The target is a cytochrome c domain-containing protein from Betaproteobacteria.

Target sequence: MRIPILLAAALSVGAAHAADPVVGRTKANAACAVCHGPNGMSMVPNAPHLAGQPTIYLVEQLKNYRSGKRPHEVMGVIAKPLTDTEIEDLAAWYSSLQISVQVP

Starting binder sequence: SVESLLQEEREFVSEIHQAADNLLRLVRKSPKATEKTRKLAEEIVIEALAAANTIAAEFRKMRAKKAMESGGGEDEEEEQ

All structures and changes in binding described here are computational predictions, not experimental observations.

## Variant 1: positions 16 and 19

I16V and A19S alter the binder's first helix, where I16 rests against target P38 and M43, and A19 against target V34. The variant is predicted to bind better and becomes the current lead. V16 keeps both partners, while S19 hydrogen-bonds to the backbone of target A33 and V34. A small hydroxyl plausibly suits this close approach to the backbone, although the two mutations share the credit.

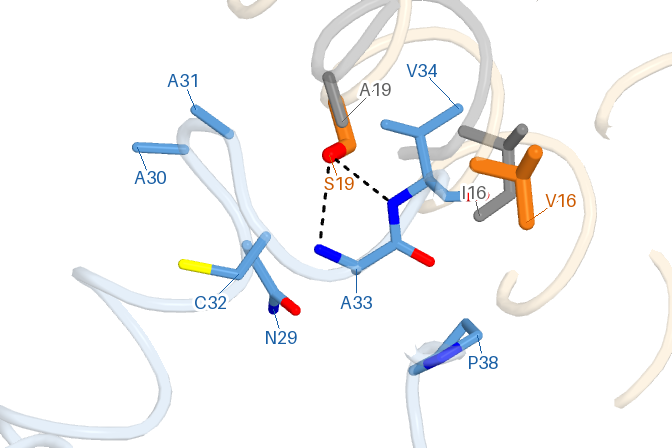
I16V and A19S near target A33, V34 and P38, with old side chains gray, new ones orange and target residues blue. Throughout, dashed lines are the polar contacts of just the one model drawn; only those that persist from model to model count as bonds in the text.

## Variant 2: positions 26 and 78

L26A shortens a first-helix leucine that grazes target A31 and I78, and E78D changes a third-helix residue with no steady target contact. The pair is predicted to diminish binding. A26 only brushes target V77 and I78, and the binder's E15 loses its salt bridge to target R25. Since D78 remains unengaged, the loss of hydrophobic bulk at 26 is the likelier cause.

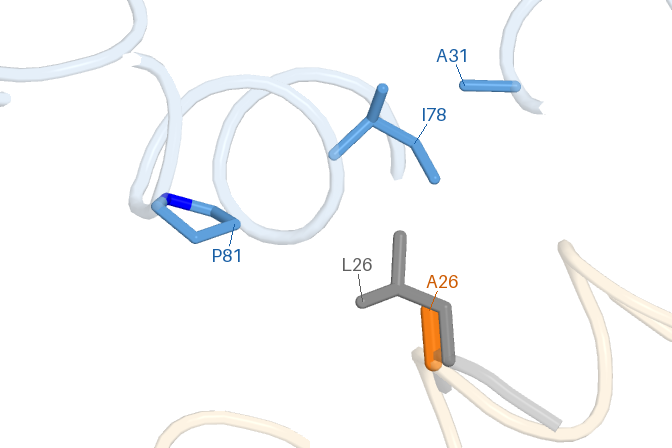
L26A beside target A31, I78 and P81.

## Variant 3: positions 20 and 36

Binder A20 sits against target V34, and K36, in the second helix, lies along target E73. With A20E and K36L, the design ranks far worse, and no reliable bound arrangement emerges. Glutamate may be too large and charged for the spot beside a valine, while leucine removes a positive charge near an acid. Either could be responsible.

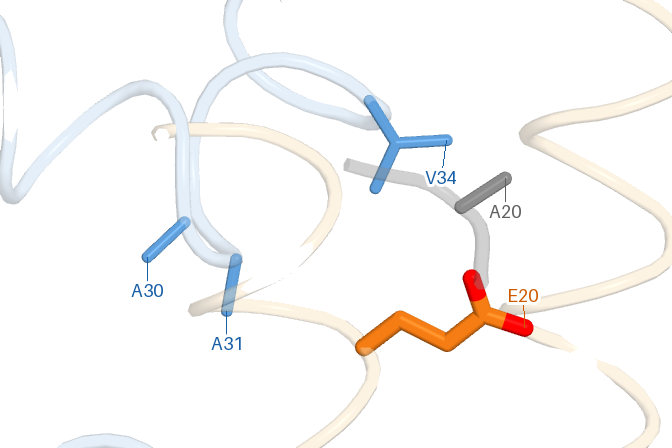
A20E near target A30, A31 and V34, with the variant laid onto the earlier design's pose.

## Variant 4: positions 15 and 26

E15G removes a first-helix side chain that forms a salt bridge with target R25 and touches P38. It comes with L26A, at the light contact with target A31 and I78. The combination is expected to reduce affinity. Both new residues merely skim the target, and binder S19 loses its hydrogen bond to target A33. Glycine may loosen the helix, but L26A also appears in variant 2 and could explain the decline alone.

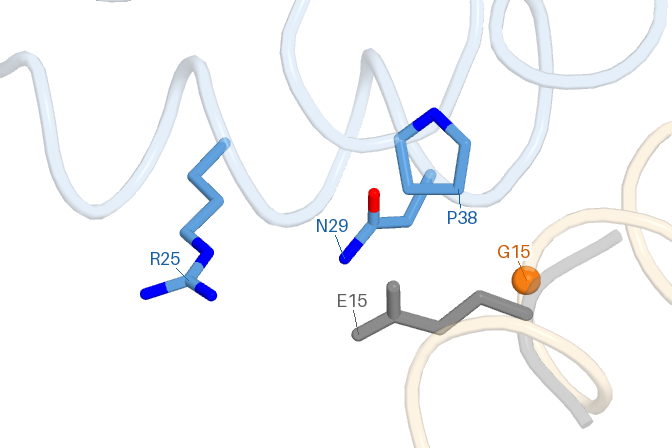
E15G beside target R25, N29 and P38.

## Variant 5: positions 15 and 37

E15T replaces the same glutamate, the partner of target R25 and P38. T37L replaces a second-helix threonine that touches target E73 and V77 and hydrogen-bonds to E73 through both backbone and side chain. Together they are predicted to boost binding, and this becomes the current lead.

T15 nestles against target N29 and P38, and L37 covers target E73, V74 and V77. Closer nonpolar contact may compensate for the lost salt bridge and hydrogen bonds, whose exposure to water could limit their value.

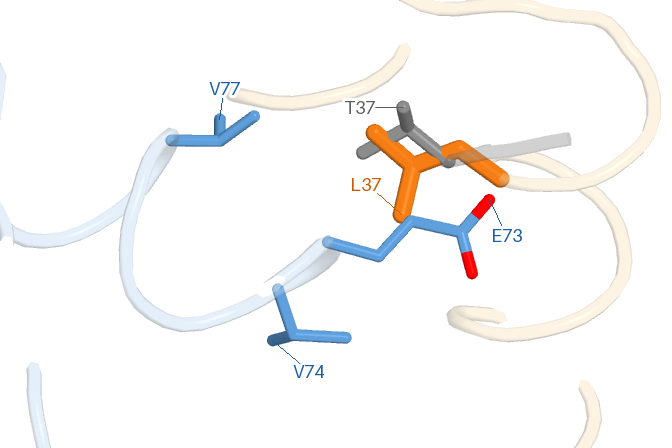
T37L beside target E73, V74 and V77.

## Variant 6: positions 15, 48 and 55

This variant combines T15I, at target N29 and P38, with two second-helix mutations: A48R at target V34 and I55N at target M43. It is predicted to bind much worse. I15 keeps the same partners, R48 reaches both V34 and V44 on the target, and N55 all but leaves M43. Placing a charge against two valines and weakening a hydrophobic contact are both plausible costs.

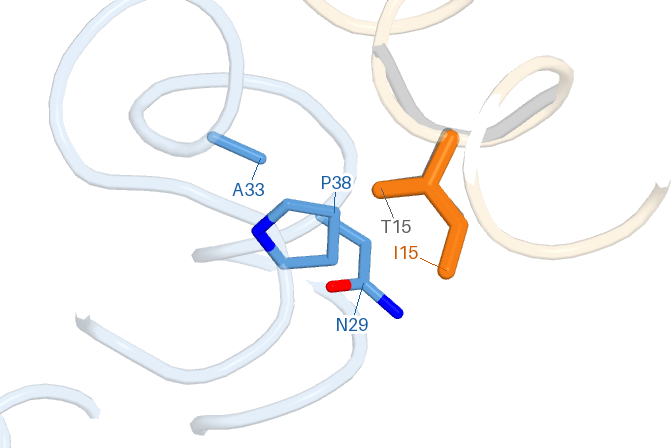
T15I beside target N29, A33 and P38.

## Variant 7: positions 19, 36 and 47

S19N changes the serine bonded to the backbone of target A33 and V34. Alongside it, K36H and E47M replace second-helix residues that lightly touch target E73 and the target's M43–P45 loop, respectively. The variant ranks far worse and has no dependable docked structure. Asparagine can form hydrogen bonds but may not fit where serine does, though the other mutations could contribute.

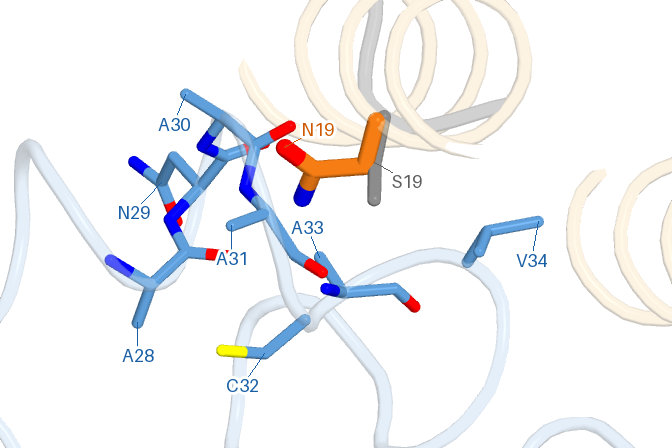
S19N near target A28 to V34, with the variant laid onto the earlier design's pose.

## Variant 8: positions 26 and 48

In the current lead, L26 leans on target V77 and I78, and A48 meets target V34. L26A with A48W is expected to reduce affinity sharply, and the binder's placement becomes uncertain. The earlier L26A variants fall less far, which suggests that tryptophan overfills the space beside target V34.

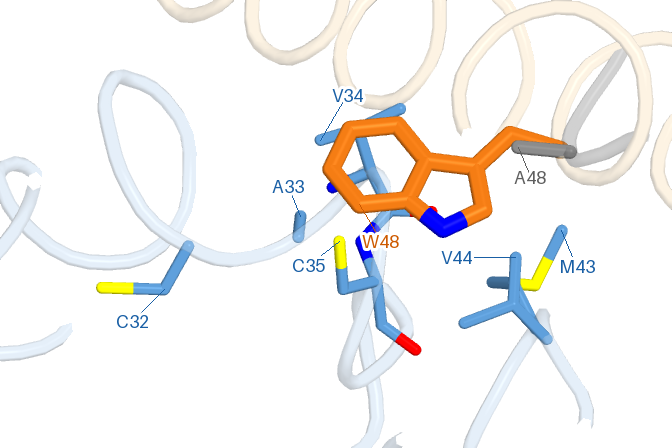
A48W near target V34, M43 and V44, with the variant laid onto the earlier design's pose.

## Variant 9: positions 12 and 37

F12Y adds a hydroxyl to a first-helix ring lying against target P38 and M43, and L37T reverts the leucine covering target E73, V74 and V77. Predicted binding is essentially unchanged, so the current lead stays. Y12 keeps the ring's contacts, and T37 recovers its hydrogen bonds to target E73 while giving up V74. Polar and nonpolar contacts at 37 may be roughly interchangeable.

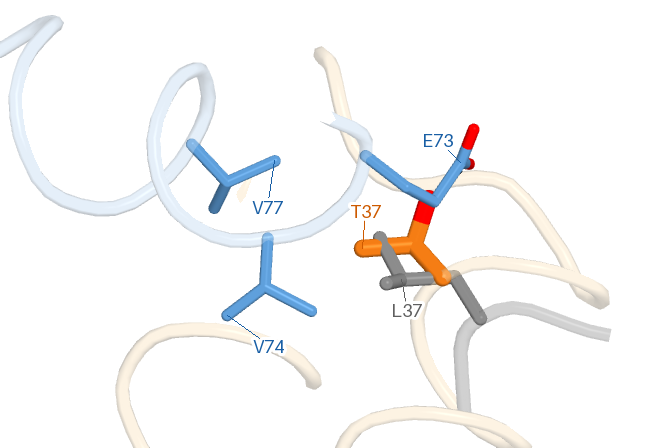
L37T beside target E73, V74 and V77.

## Variant 10: positions 20 and 37

A20S puts a hydroxyl on the alanine facing target V34, and L37M exchanges the leucine at target E73, V74 and V77 for a more flexible chain. The pair is predicted to diminish binding greatly. S20 scarcely reaches target V34, M37 retains only V77, and binder S19 loses its bond to target A33. Methionine seems to offer neither leucine's coverage nor threonine's hydrogen bonds, and position 20 may need to stay nonpolar.

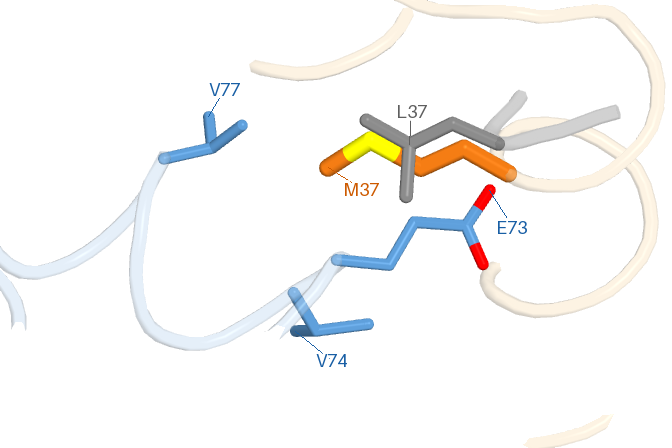
L37M beside target E73, V74 and V77.

## Variant 11: positions 19 and 48

S19F and A48I enlarge two binder residues that touch target V34, the serine also bonding to the backbone there and at A33. The design ranks far worse, with no trustworthy model of the complex. Both replacements are hydrophobic, like the valine, so crowding is a likely problem, along with the loss of serine's hydroxyl.

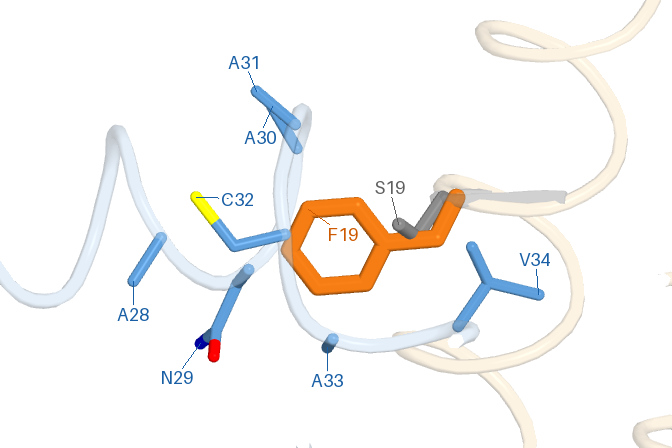
S19F near target A28 to V34, with the variant laid onto the earlier design's pose.

## Variant 12: positions 12, 15 and 37

F12Y, at target P38 and M43, and L37T, at target E73, V74 and V77, return with T15A, which trims the residue against target N29 and P38. This variant is predicted to bind better, and all three mutations enter the current lead.

A15 keeps both partners, and T37 again bonds to target E73. Binder S19 gains contact with target A31, keeping only its V34 hydrogen bond, and binder K32 and A33 meet target K80 and V77, respectively. Only T15A distinguishes this from variant 9, so it accounts for the gain in this setting. Alanine may stabilize the helix or let it settle closer.

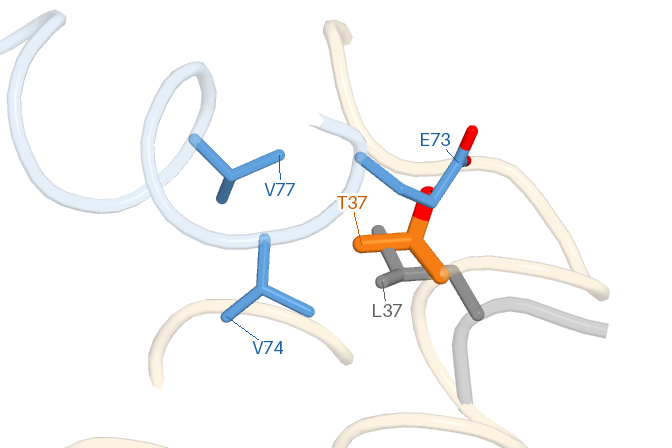
L37T, here accompanied by F12Y and T15A, beside target E73, V74 and V77.

## Variant 13: positions 27 and 33

V27Q changes a first-helix residue that grazes target V77, and A33F enlarges a binder loop residue resting on the same valine. A large drop in affinity is expected. Q27 has no steady contact, while F33 still touches target V77. Binder L23 and K32 lose target I78 and K80, and T37 loses its backbone bond to target E73, suggesting that the ring, the glutamine or both displace this end of the binder.

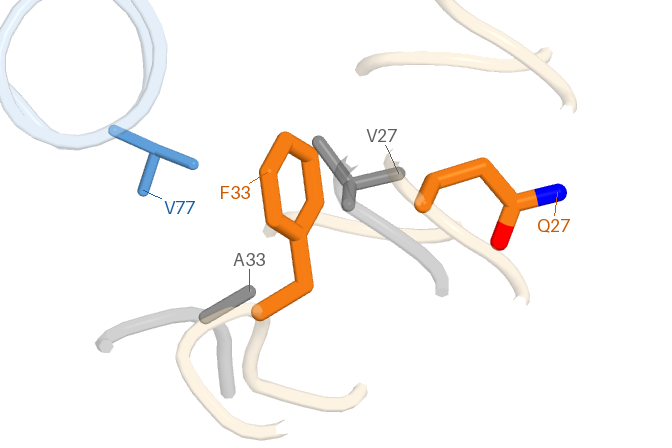
V27Q and A33F beside target V77.

## Variant 14: positions 18 and 36

Q18V replaces a first-helix residue against target A30, and K36R replaces the lysine along target E73. The variant ranks about level with the current lead and is not carried forward. R36 forms a salt bridge with target E73, whereas V18 only brushes target N29 and A30. The effects may cancel, or both may be small.

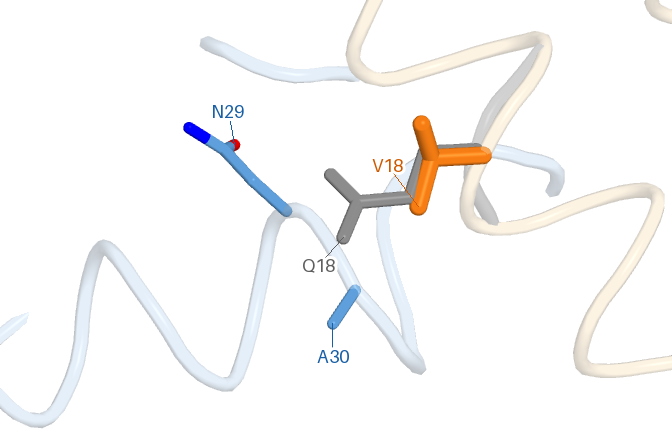
Q18V beside target N29 and A30.

## Variant 15: positions 12 and 19

Y12F and S19A remove two hydroxyls. Y12 touches target P38 and M43, while S19 touches target A31, A33 and V34 and bonds to the V34 backbone. The variant is predicted to bind much worse. F12 keeps the same partners, but A19 loses the hydrogen bond and target A31, and the binder's loop loses contacts with target V77 and K80. Given variants 1 and 9, serine is probably the greater loss, although neither mutation is tested alone.

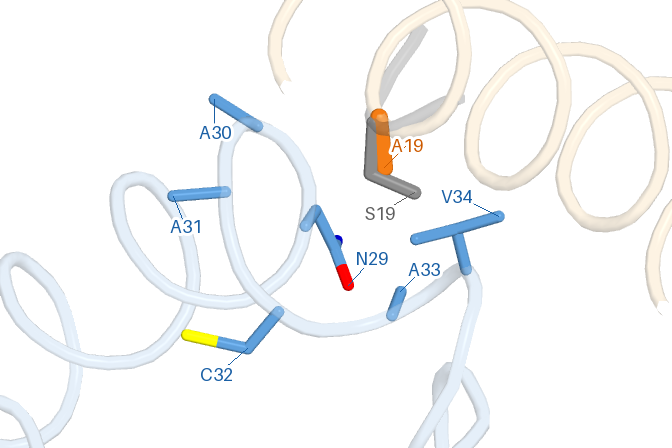
S19A beside target N29 to V34.

## Variant 16: positions 47 and 68

E47Q neutralizes a glutamate against target V44 and P45, and M68A shortens a second-helix residue with no steady target contact. Predicted binding holds about steady, and the current lead is retained. Q47 touches the same residues more lightly, and A68 remains unengaged. The charge at 47 appears dispensable, consistent with its nonpolar partners.

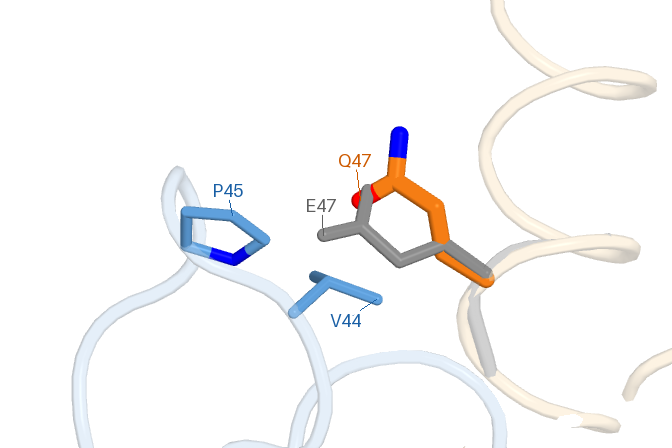
E47Q beside target V44 and P45.

## What the target favors

The best design is variant 12, which ranks far better than the start and has a confidently predicted interface. It carries F12Y, E15A, I16V and A19S, with position 37 back at threonine.

Final binder sequence: SVESLLQEEREYVSAVHQSADNLLRLVRKSPKATEKTRKLAEEIVIEALAAANTIAAEFRKMRAKKAMESGGGEDEEEEQ

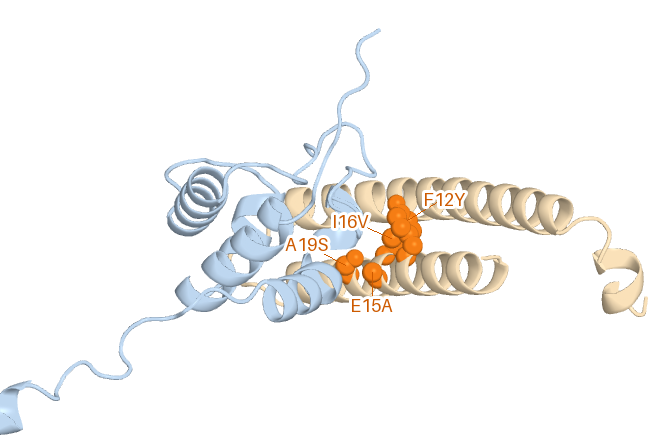
The final complex, with the target pale blue, the binder pale orange and side chains that differ from the start as orange spheres.

The predictions favor small binder residues around target V34: serine at 19 to reach the backbone, and alanine at 20 and 48. Near target P38 and M43, they favor an aromatic ring at 12 and valine at 16. At 15, facing target N29 and P38, alanine is preferred, and the salt bridge to target R25 is unnecessary.

At the other end, the favored arrangement places binder L23 and L26 against the target's nonpolar V34, V77 and I78, with a small alanine at loop position 33. Position 37 accepts threonine, which bonds to target E73, or leucine, which covers the neighboring valines.

Although mostly inferred from combined mutations, the features to avoid are bulk at 19, 33 or 48, polar groups at 20, methionine at 37 and a shortened side chain at 26. Overall, the predictions favor a close fit of compact residues over larger side chains or extra salt bridges.